# Editing a minibinder against a Cap12/Pycsar TIR domain

The target was a TIR domain-containing protein from Bacteroidota, annotated as a CD-NTase-associated protein 12/Pycsar effector.

Target sequence: MHTLLLYIQVRKSPMEVRYQNPLHQIIHQEGWSANFVTYDIDNYSESLILNQLKVAISNATEIFVLIDAEPAPNLGGVGNIVSILADKSSKVRIRLEGGHTILEKYMSVFSYQKSVVNTHEMQKIETILDKIYPK

The site centered on an exposed β-strand and the helices flanking it. An 80-residue minibinder lay across it with its own strands and a helix.

Starting binder: MSERYRDFYGNIKLADGRTYWIRVRYRRMEDATPDDVTVELDGRRLTEEEIRDLIARPDVSELVKAQLSVVLQLRERLRQ

Co-folded model of the target and the binder:
């Protein structure tokens, strides 16, 4: 089991990127013991980081993605990453917070696959995120 | 605010049966130096030789090896 925990931000400017990753709270969860890796990207991330993330996506057996998005005019490299994730949607569980028209279109692809990735660990992630991102 | 860095976290289970925590840290590239790109294993900063040794181990996952290889690539770029 090789789990990727991916945090993606889409912000209106590079100065608004947050450097605190909500998924880090999850790594302190009791009982999370399997091989996992966290990644943190945004719509201003450089190609070196994005290319490395593509390798991690290829090697992961399951992926949890949190996207925190504003309606920014540019997705930068995030658009390509989400497209790659959509091609591998059977191993991806994804959560979109905020909104962005292009990203919302990709979310419909992932909704067909939500039931495939539903472990106790993923349910714990969602529970923690519900406290961070109240409806 | 001037210190903007990214942490990549992972864990590895080595052949001794123990789970170790890895933190890969790097700072924004514009003014970074090789010392701004680090790997810690259970809080101990690793040398480049130790990083290469982990990459060579069959019991380290490909996800973690990819992160470790990034550190070596970034450091090399920053030296130039």
């Amino acid at each position: 089991m090789h789990t990727l925990l991916l945090y993606i931000q889409v912000r209106k400017s590079p100065m608004e990127v947050r450097y605190q990753n909500p998924l880090h709270q999850i790594i302190h969860q009791e009982g999370w013991s399997a091989n996992f890796v966290t990644y943190d990207i945004d719509n201003y991330s450089e190609s070196l980081i994005l290319n490395q993330l593509k390798v991690a996506i290829s090697n992961a057996t399951e992926i949890f993605v949190l996207i925190d998005a504003e309606p920014a005019p540019n997705l930068g490299g995030v658009g390509n990453i989400v497209s790659i994730l959509a091609d591998k949607s059977s191993k991806v569980r994804i959560r979109l917070e905020g909104g962005h028209t292009i990203l919302e279109k990709y979310m419909s692809v992932f909704s067909y696959q939500k039931s495939v990735v539903n472990t106790h660990e993923m349910q714990k992630i969602e529970t923690i995120l519900d406290k961070i991102y109240p409806k | 605010m001037s210190e903007r860095y990214r942490d990549f976290y992972g864990n590895i289970k080595l052949a001794d049966g123990r789970t170790y925590w890895i933190r890969v840290r790097y700072r924004r590239m514009e003014d970074a130096t090789p010392d701004d790109v680090t790997v810690e294993l259970d809080g101990r900063r690793l040398t480049e030789e130790e990083i290469r040794d982990l990459i060579a181990r069959p019991d380290v996952s490909e996800l973690v090896k990819a992160q470790l290889s990034v550190v070596l690539q970034l450091r090399e770029r920053l030296r130039q």

All structures and effects described here were computed, and none was measured by experiment. Each variant was built on and compared with the baseline, the best design up to that point.

## Phe8→Leu/Leu63→Arg

Binder Phe8 rested on target Tyr39, and Leu63 sat among target His2, Val37, Ala56, Asn59 and Ala60. The double mutation severely compromised predicted affinity and was dropped. No reliable bound model emerged. Burying a charged arginine in that largely nonpolar patch was a plausible cause, though it was not tested alone.

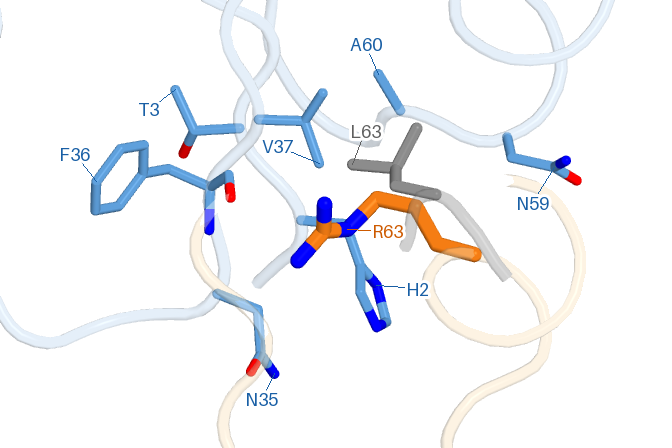
Leu63→Arg, overlaid on the earlier pose near target His2, Val37 and Asn59, with the old side chain gray, the new one orange and target residues blue. Only one of the repeated predictions is pictured each time, with dashes for its possible hydrogen bonds; only those that persist from model to model count as bonds in the text.

## Asn11→Leu/Leu63→Met

Binder Asn11 hydrogen-bonded to the backbone of target Ser33 and Ala34, and both paired with and packed against target Phe36. Leu63 occupied the patch around target Val37. Grafting these edits onto the baseline improved its predicted grip, and both were carried forward.

Leu11 gave up the Ser33 and Ala34 bonds but held Phe36 and added backbone pairing with target Asn35, while Met63 kept leucine's partners. Binder Arg28 also gained a hydrogen bond to target Tyr19. Leucine may have suited the aromatic ring better, or flexible methionine its patch.

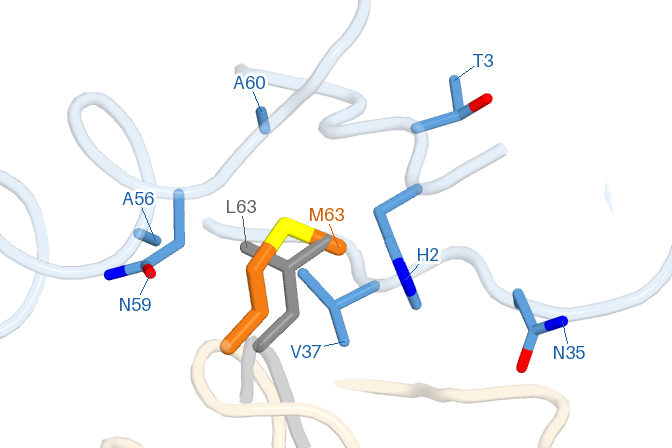
Leu63→Met beside target His2, Val37, Ala56, Asn59 and Ala60.

## Leu11→Ala/Ala66→Leu

Binder Leu11 paired with the target strand and leaned on its Phe36, while Ala66 touched target Val55. This variant lost much of its predicted affinity and was discarded. Ala11 touched only target Ala34, and the pairing was gone. Leu66 added target Gln52, but that probably could not offset a loosened strand.

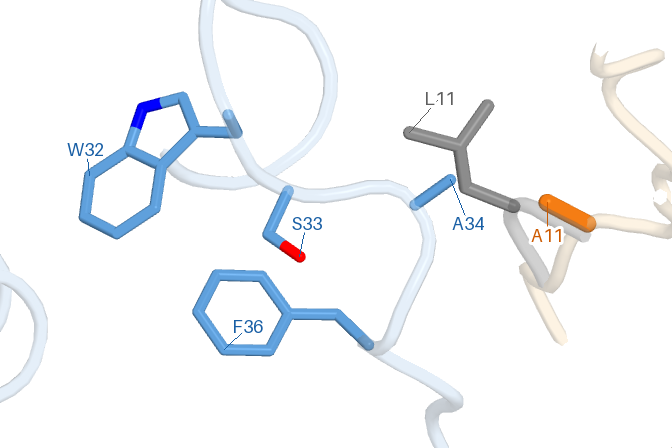
Leu11→Ala near target Trp32, Ala34 and Phe36.

## Leu11→Pro/Val64→Ala

Binder Leu11 was bonded to the backbone of target Asn35 and Phe36, whereas Val64 only grazed target Val37. Relative to the baseline, these edits made a far poorer predicted binder and were not kept. The pose shifted, Pro11 landed on target Ile27, and Ala64 had no consistent partner. Proline lacks the backbone NH used in strand pairing, which made it the likelier culprit.

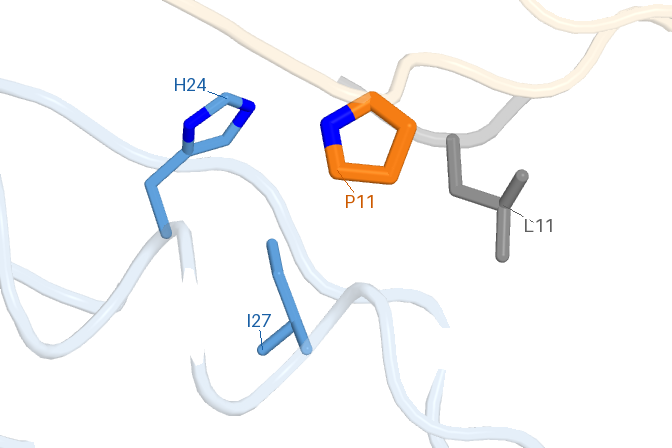
Leu11→Pro near target His24 and Ile27, with the old binder overlaid on the new pose.

## Glu62→Pro/Val70→Leu

On the binder helix, Glu62 touched target Asn59 and Val70 touched target Gln52. The outcome was a large predicted gain in binding, and this variant became the baseline.

Pro62 stayed on Asn59, while Leu70 reached target Leu48 and Ile49 as well as Gln52. Binder Arg77 also settled against Leu48. The longer leucine probably filled hydrophobic space that valine could not reach, and proline may have steadied the start of the helix.

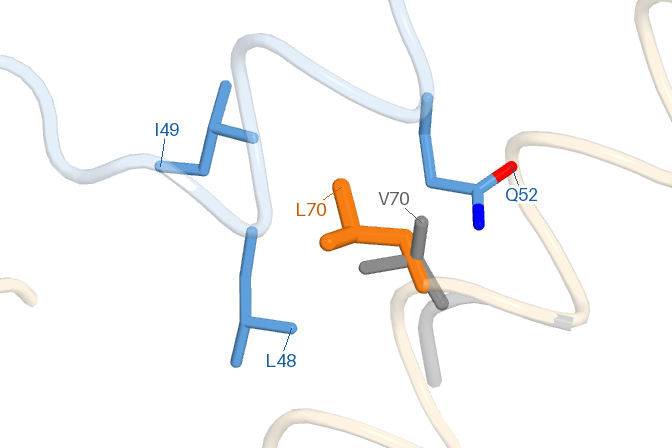
Val70→Leu against target Leu48, Ile49 and Gln52.

## Tyr9→Gln/Leu70→Met

Binder Tyr9 lay against target His24 and Ile27 and made backbone hydrogen bonds with target Thr38. Leu70 covered target Leu48, Ile49 and Gln52. The mutations badly compromised predicted affinity and were rejected. The complex could not be modelled with confidence, perhaps because glutamine lacked tyrosine's broad ring or methionine fitted less snugly.

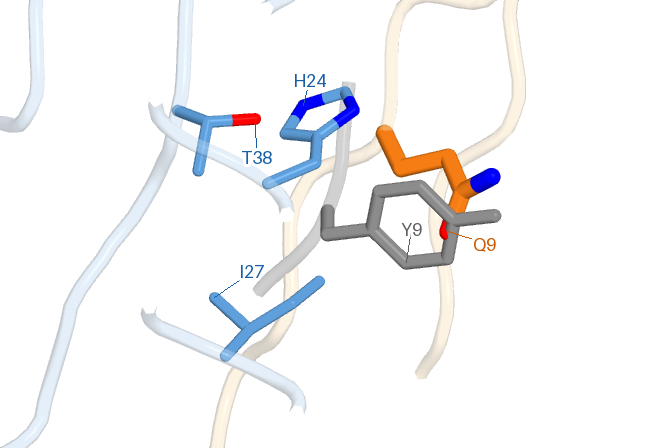
Tyr9→Gln, overlaid on the earlier pose near target His24, Ile27 and Thr38.

## Arg6→Met/Ser61→Asp/Arg77→Leu

Binder Arg6 lay on target Tyr19 and formed salt bridges with target Asp40 and Asp42. Ser61 brushed target His2, and Arg77 engaged target Glu46 and Leu48. Adding these edits greatly loosened the predicted grip, so the baseline stood. No dependable pose was found. Removing two positive charges and adding a negative one probably suited this acidic surface poorly.

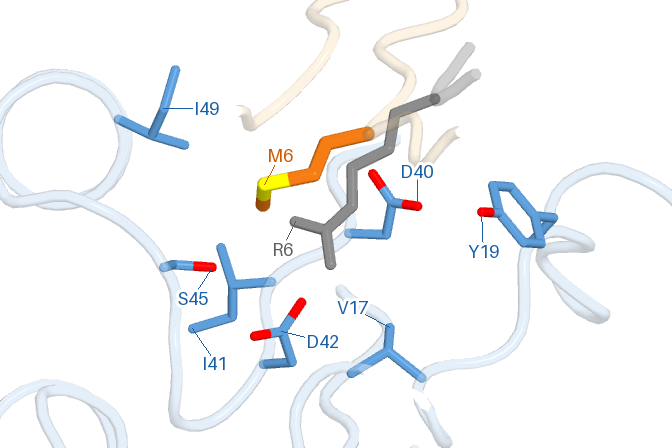
Arg6→Met near target Tyr19, Asp40 and Asp42.

## Leu11→Ile/Leu70→Phe

Binder Leu11 packed against target Phe36, and Leu70 against target Leu48, Ile49 and Gln52. The variant suffered a steep drop in predicted affinity and was set aside.

Ile11 kept its backbone pairing but no longer packed on Phe36, and binder Trp21 lost that ring too. Phe70 retained leucine's partners, while binder Arg28 lost a salt bridge to target Asp42. Isoleucine's branching or phenylalanine's bulk may have upset the fit.

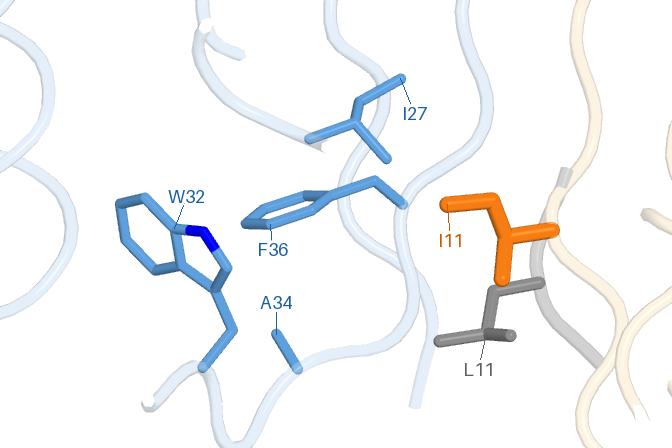
Leu11→Ile near target Ile27, Trp32 and Phe36.

## Phe8→Leu/Ile12→Val/Ser61→Pro

Binder Phe8 touched target Tyr39 and Asp40, while Ile12 and Ser61 only skimmed target Asn35 and His2, respectively. These edits made a better predicted binder, and all three entered the baseline.

Leu8 kept Tyr39 alone, Val12 remained peripheral, and Pro61 packed against His2. Proline may have stiffened the loop leading into the helix, though the credit could not be divided. Leu8's acceptability here pointed to Arg63 as the earlier problem.

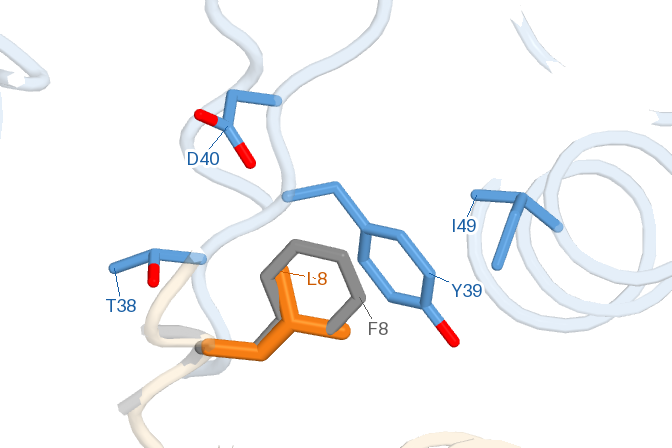
Phe8→Leu near target Tyr39 and Asp40.

## Gln67→Phe/Leu70→Gln

Binder Gln67 lay on target Val37 and Tyr39 and hydrogen-bonded to the backbone of target Thr38. Leu70 spanned target Leu48, Ile49 and Gln52. The result was a large predicted loss of binding, and neither edit was kept.

Phe67 retained the packing without the hydrogen bond. Gln70 touched Tyr39 and Gln52 but abandoned Leu48 and Ile49, probably because a polar amide was a poor match for them.

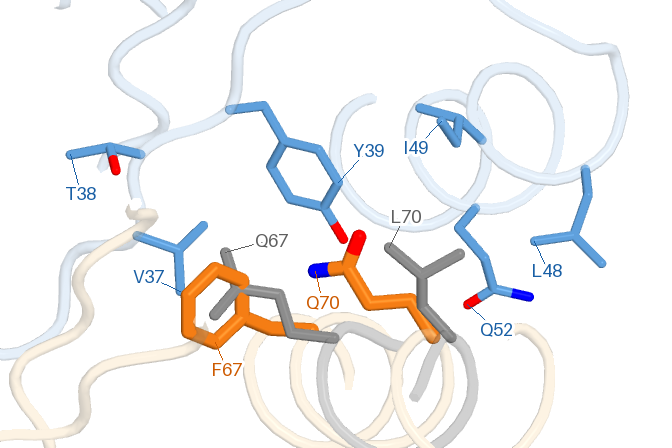
Leu70→Gln and Gln67→Phe near target Val37, Tyr39, Leu48, Ile49 and Gln52.

## Arg6→Glu/Trp21→Tyr

Binder Arg6 bridged target Asp40 and Asp42, and Trp21, on the second strand, covered target Ile27 and Phe36. The pair of mutations sharply reduced predicted affinity and was discarded.

Glu6 put a negative charge near Asp42, and Tyr21 moved to target His24, forming a hydrogen bond. Binder Leu11 also stopped packing on Phe36. Charge repulsion and lost hydrophobic cover probably both contributed.

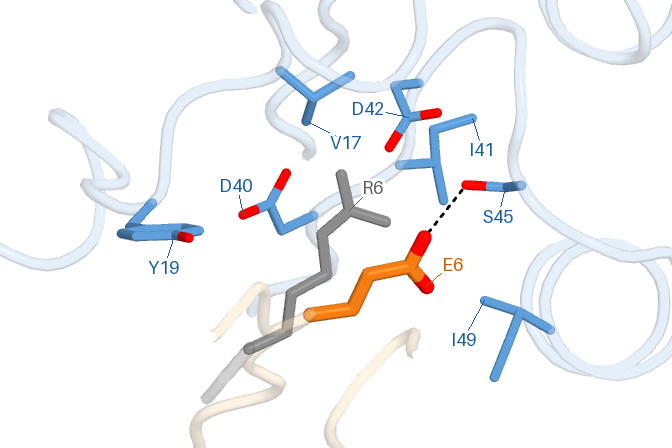
Arg6→Glu near target Tyr19, Asp40 and Asp42.

## Leu11→Phe/Leu74→Phe/Arg77→Lys

Binder Leu11 sat on target Phe36, Leu74 on target Leu48 and Ile49, and Arg77 on Leu48. Grafting in these edits left the predicted grip about the same, so the baseline stayed.

Phe11 held Phe36 and also reached target Trp32. Phe74 only grazed Leu48, and Lys77 made no lasting contact. A gain on the strand may have balanced losses on the helix.

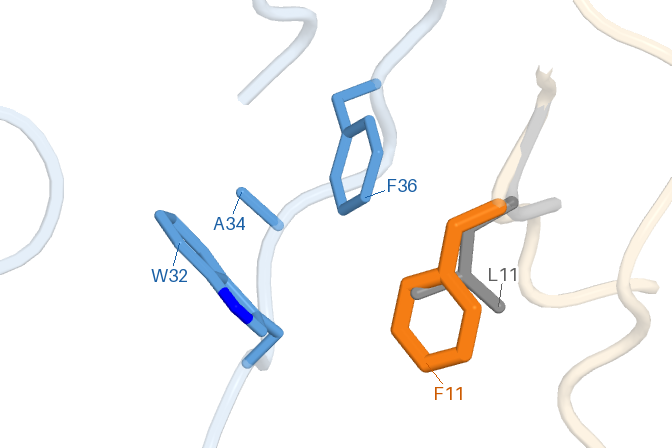
Leu11→Phe beside target Trp32, Ala34 and Phe36.

## Gln67→Met/Ser69→Thr

Binder Gln67 contacted target Val37, Thr38 and Tyr39, and Ser69 brushed target Gln52. The variant roughly kept its predicted affinity and was not adopted. Met67 touched only Val37, while Thr69 packed against Gln52. Glutamine's hydrogen bond appeared dispensable, unless threonine compensated for it.

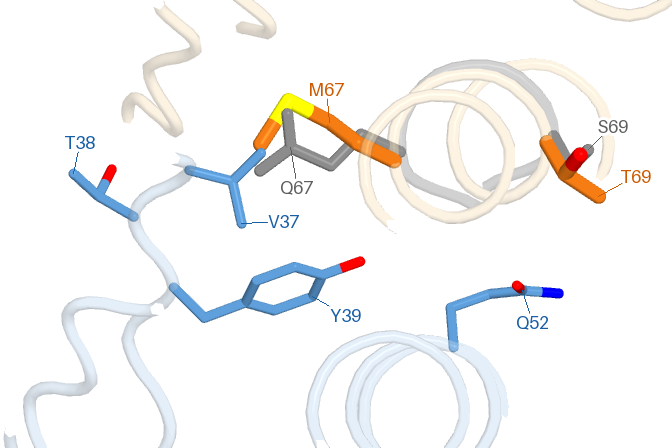
Gln67→Met and Ser69→Thr near target Val37, Thr38, Tyr39 and Gln52.

## Tyr5→Lys/Arg77→Val

Binder Tyr5 made slight contact with target Tyr19, and Arg77 leaned on target Leu48. Relative to the baseline, the edits made a much poorer predicted binder and were dropped.

Lys5 packed on Tyr19 and Val77 on Leu48, but the pose shifted. Binder Arg4 and Arg6 left Tyr19, and Tyr9 left target Ile27. The contacts did not reveal which edit caused the move.

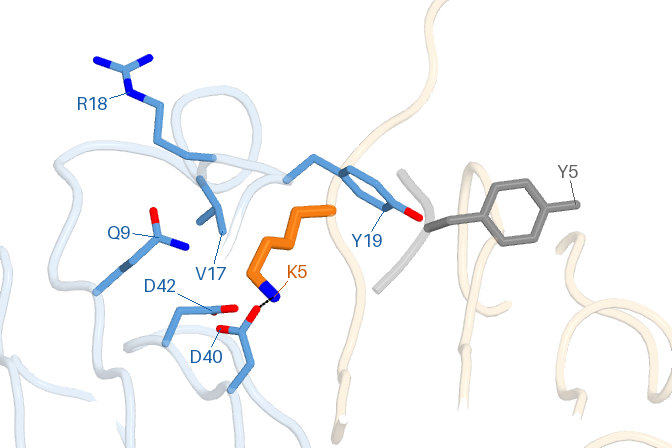
Tyr5→Lys near target Val17, Tyr19 and Asp40, with the old binder overlaid on the new pose.

## Met29→Leu/Gln67→Leu

Binder Met29, in a loop, touched target Glu46, and Gln67 lay along the target strand from Val37 to Tyr39. The outcome was no real change in predicted binding, and the baseline was retained.

Leu29 stayed on Glu46, and Leu67 packed on Val37 and Tyr39 without the bond to target Thr38. Binder Leu70 lost target Leu48 and Ala66 lost target Gln52, apparently at little net cost. Again, nonpolar packing seemed sufficient at position 67.

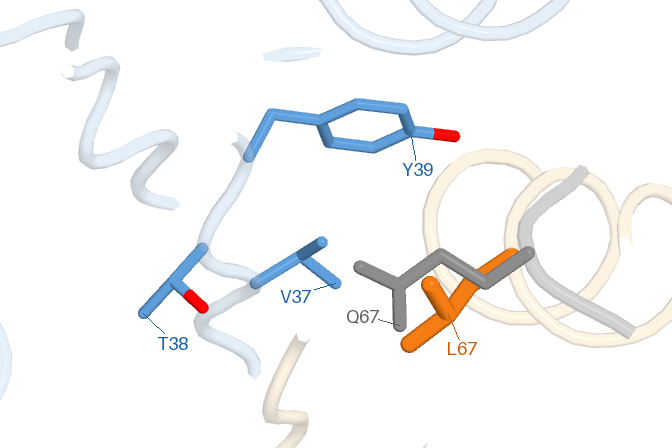
Gln67→Leu beside target Val37, Thr38 and Tyr39.

## Leu8→Tyr/Ala66→Val

Binder Leu8 touched target Tyr39, and Ala66 faced target Gln52 and Val55. These mutations strongly compromised predicted affinity and were rejected.

Tyr8 added packing and a hydrogen bond with target Asp40, and Val66 kept alanine's partners, so the contacts did not explain the loss. As with Leu66, a larger side chain may have crowded the facing helices.

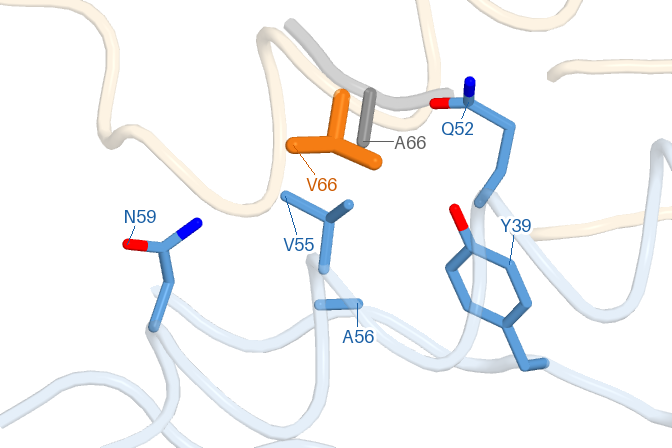
Ala66→Val near target Gln52, Val55 and Ala56.

## The final design

The best design combined Phe8→Leu/Asn11→Leu/Ile12→Val/Ser61→Pro/Glu62→Pro/Leu63→Met/Val70→Leu. It was predicted to bind far better than the starting binder, with a confidently modelled interface.

Final binder: MSERYRDLYGLVKLADGRTYWIRVRYRRMEDATPDDVTVELDGRRLTEEEIRDLIARPDVPPMVKAQLSLVLQLRERLRQ

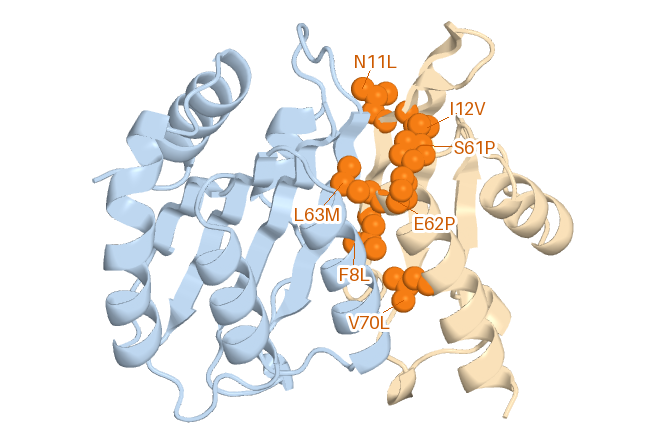
The final complex, with the target pale blue, the binder pale orange and the side chains that differ from the start as orange spheres.

## What this target wants

Because edits always came in groups, these preferences are inferences. The predictions favored a binder strand paired with target Phe36 and Thr38. Leucine, or perhaps phenylalanine, at binder position 11 covered Phe36, with Tyr9 and Trp21 packing on neighboring target Ile27 and Leu8 on target Tyr39. Binder Arg6 and Arg28 supplied positive charge for the acidic patch of target Asp40 and Asp42.

On the binder helix, the predictions favored prolines at 61 and 62, nonpolar Met63 against target Val37, a small Ala66, and leucines at 70 and 74 over target Leu48 and Ile49. Position 67 tolerated glutamine, methionine or leucine.

The changes to avoid were those that accompanied large predicted losses: alanine, proline or isoleucine at binder position 11, removal of Arg6, replacement of Tyr9 or Trp21, a charge at 63, extra bulk at 66, and glutamine, methionine or phenylalanine in place of Leu70.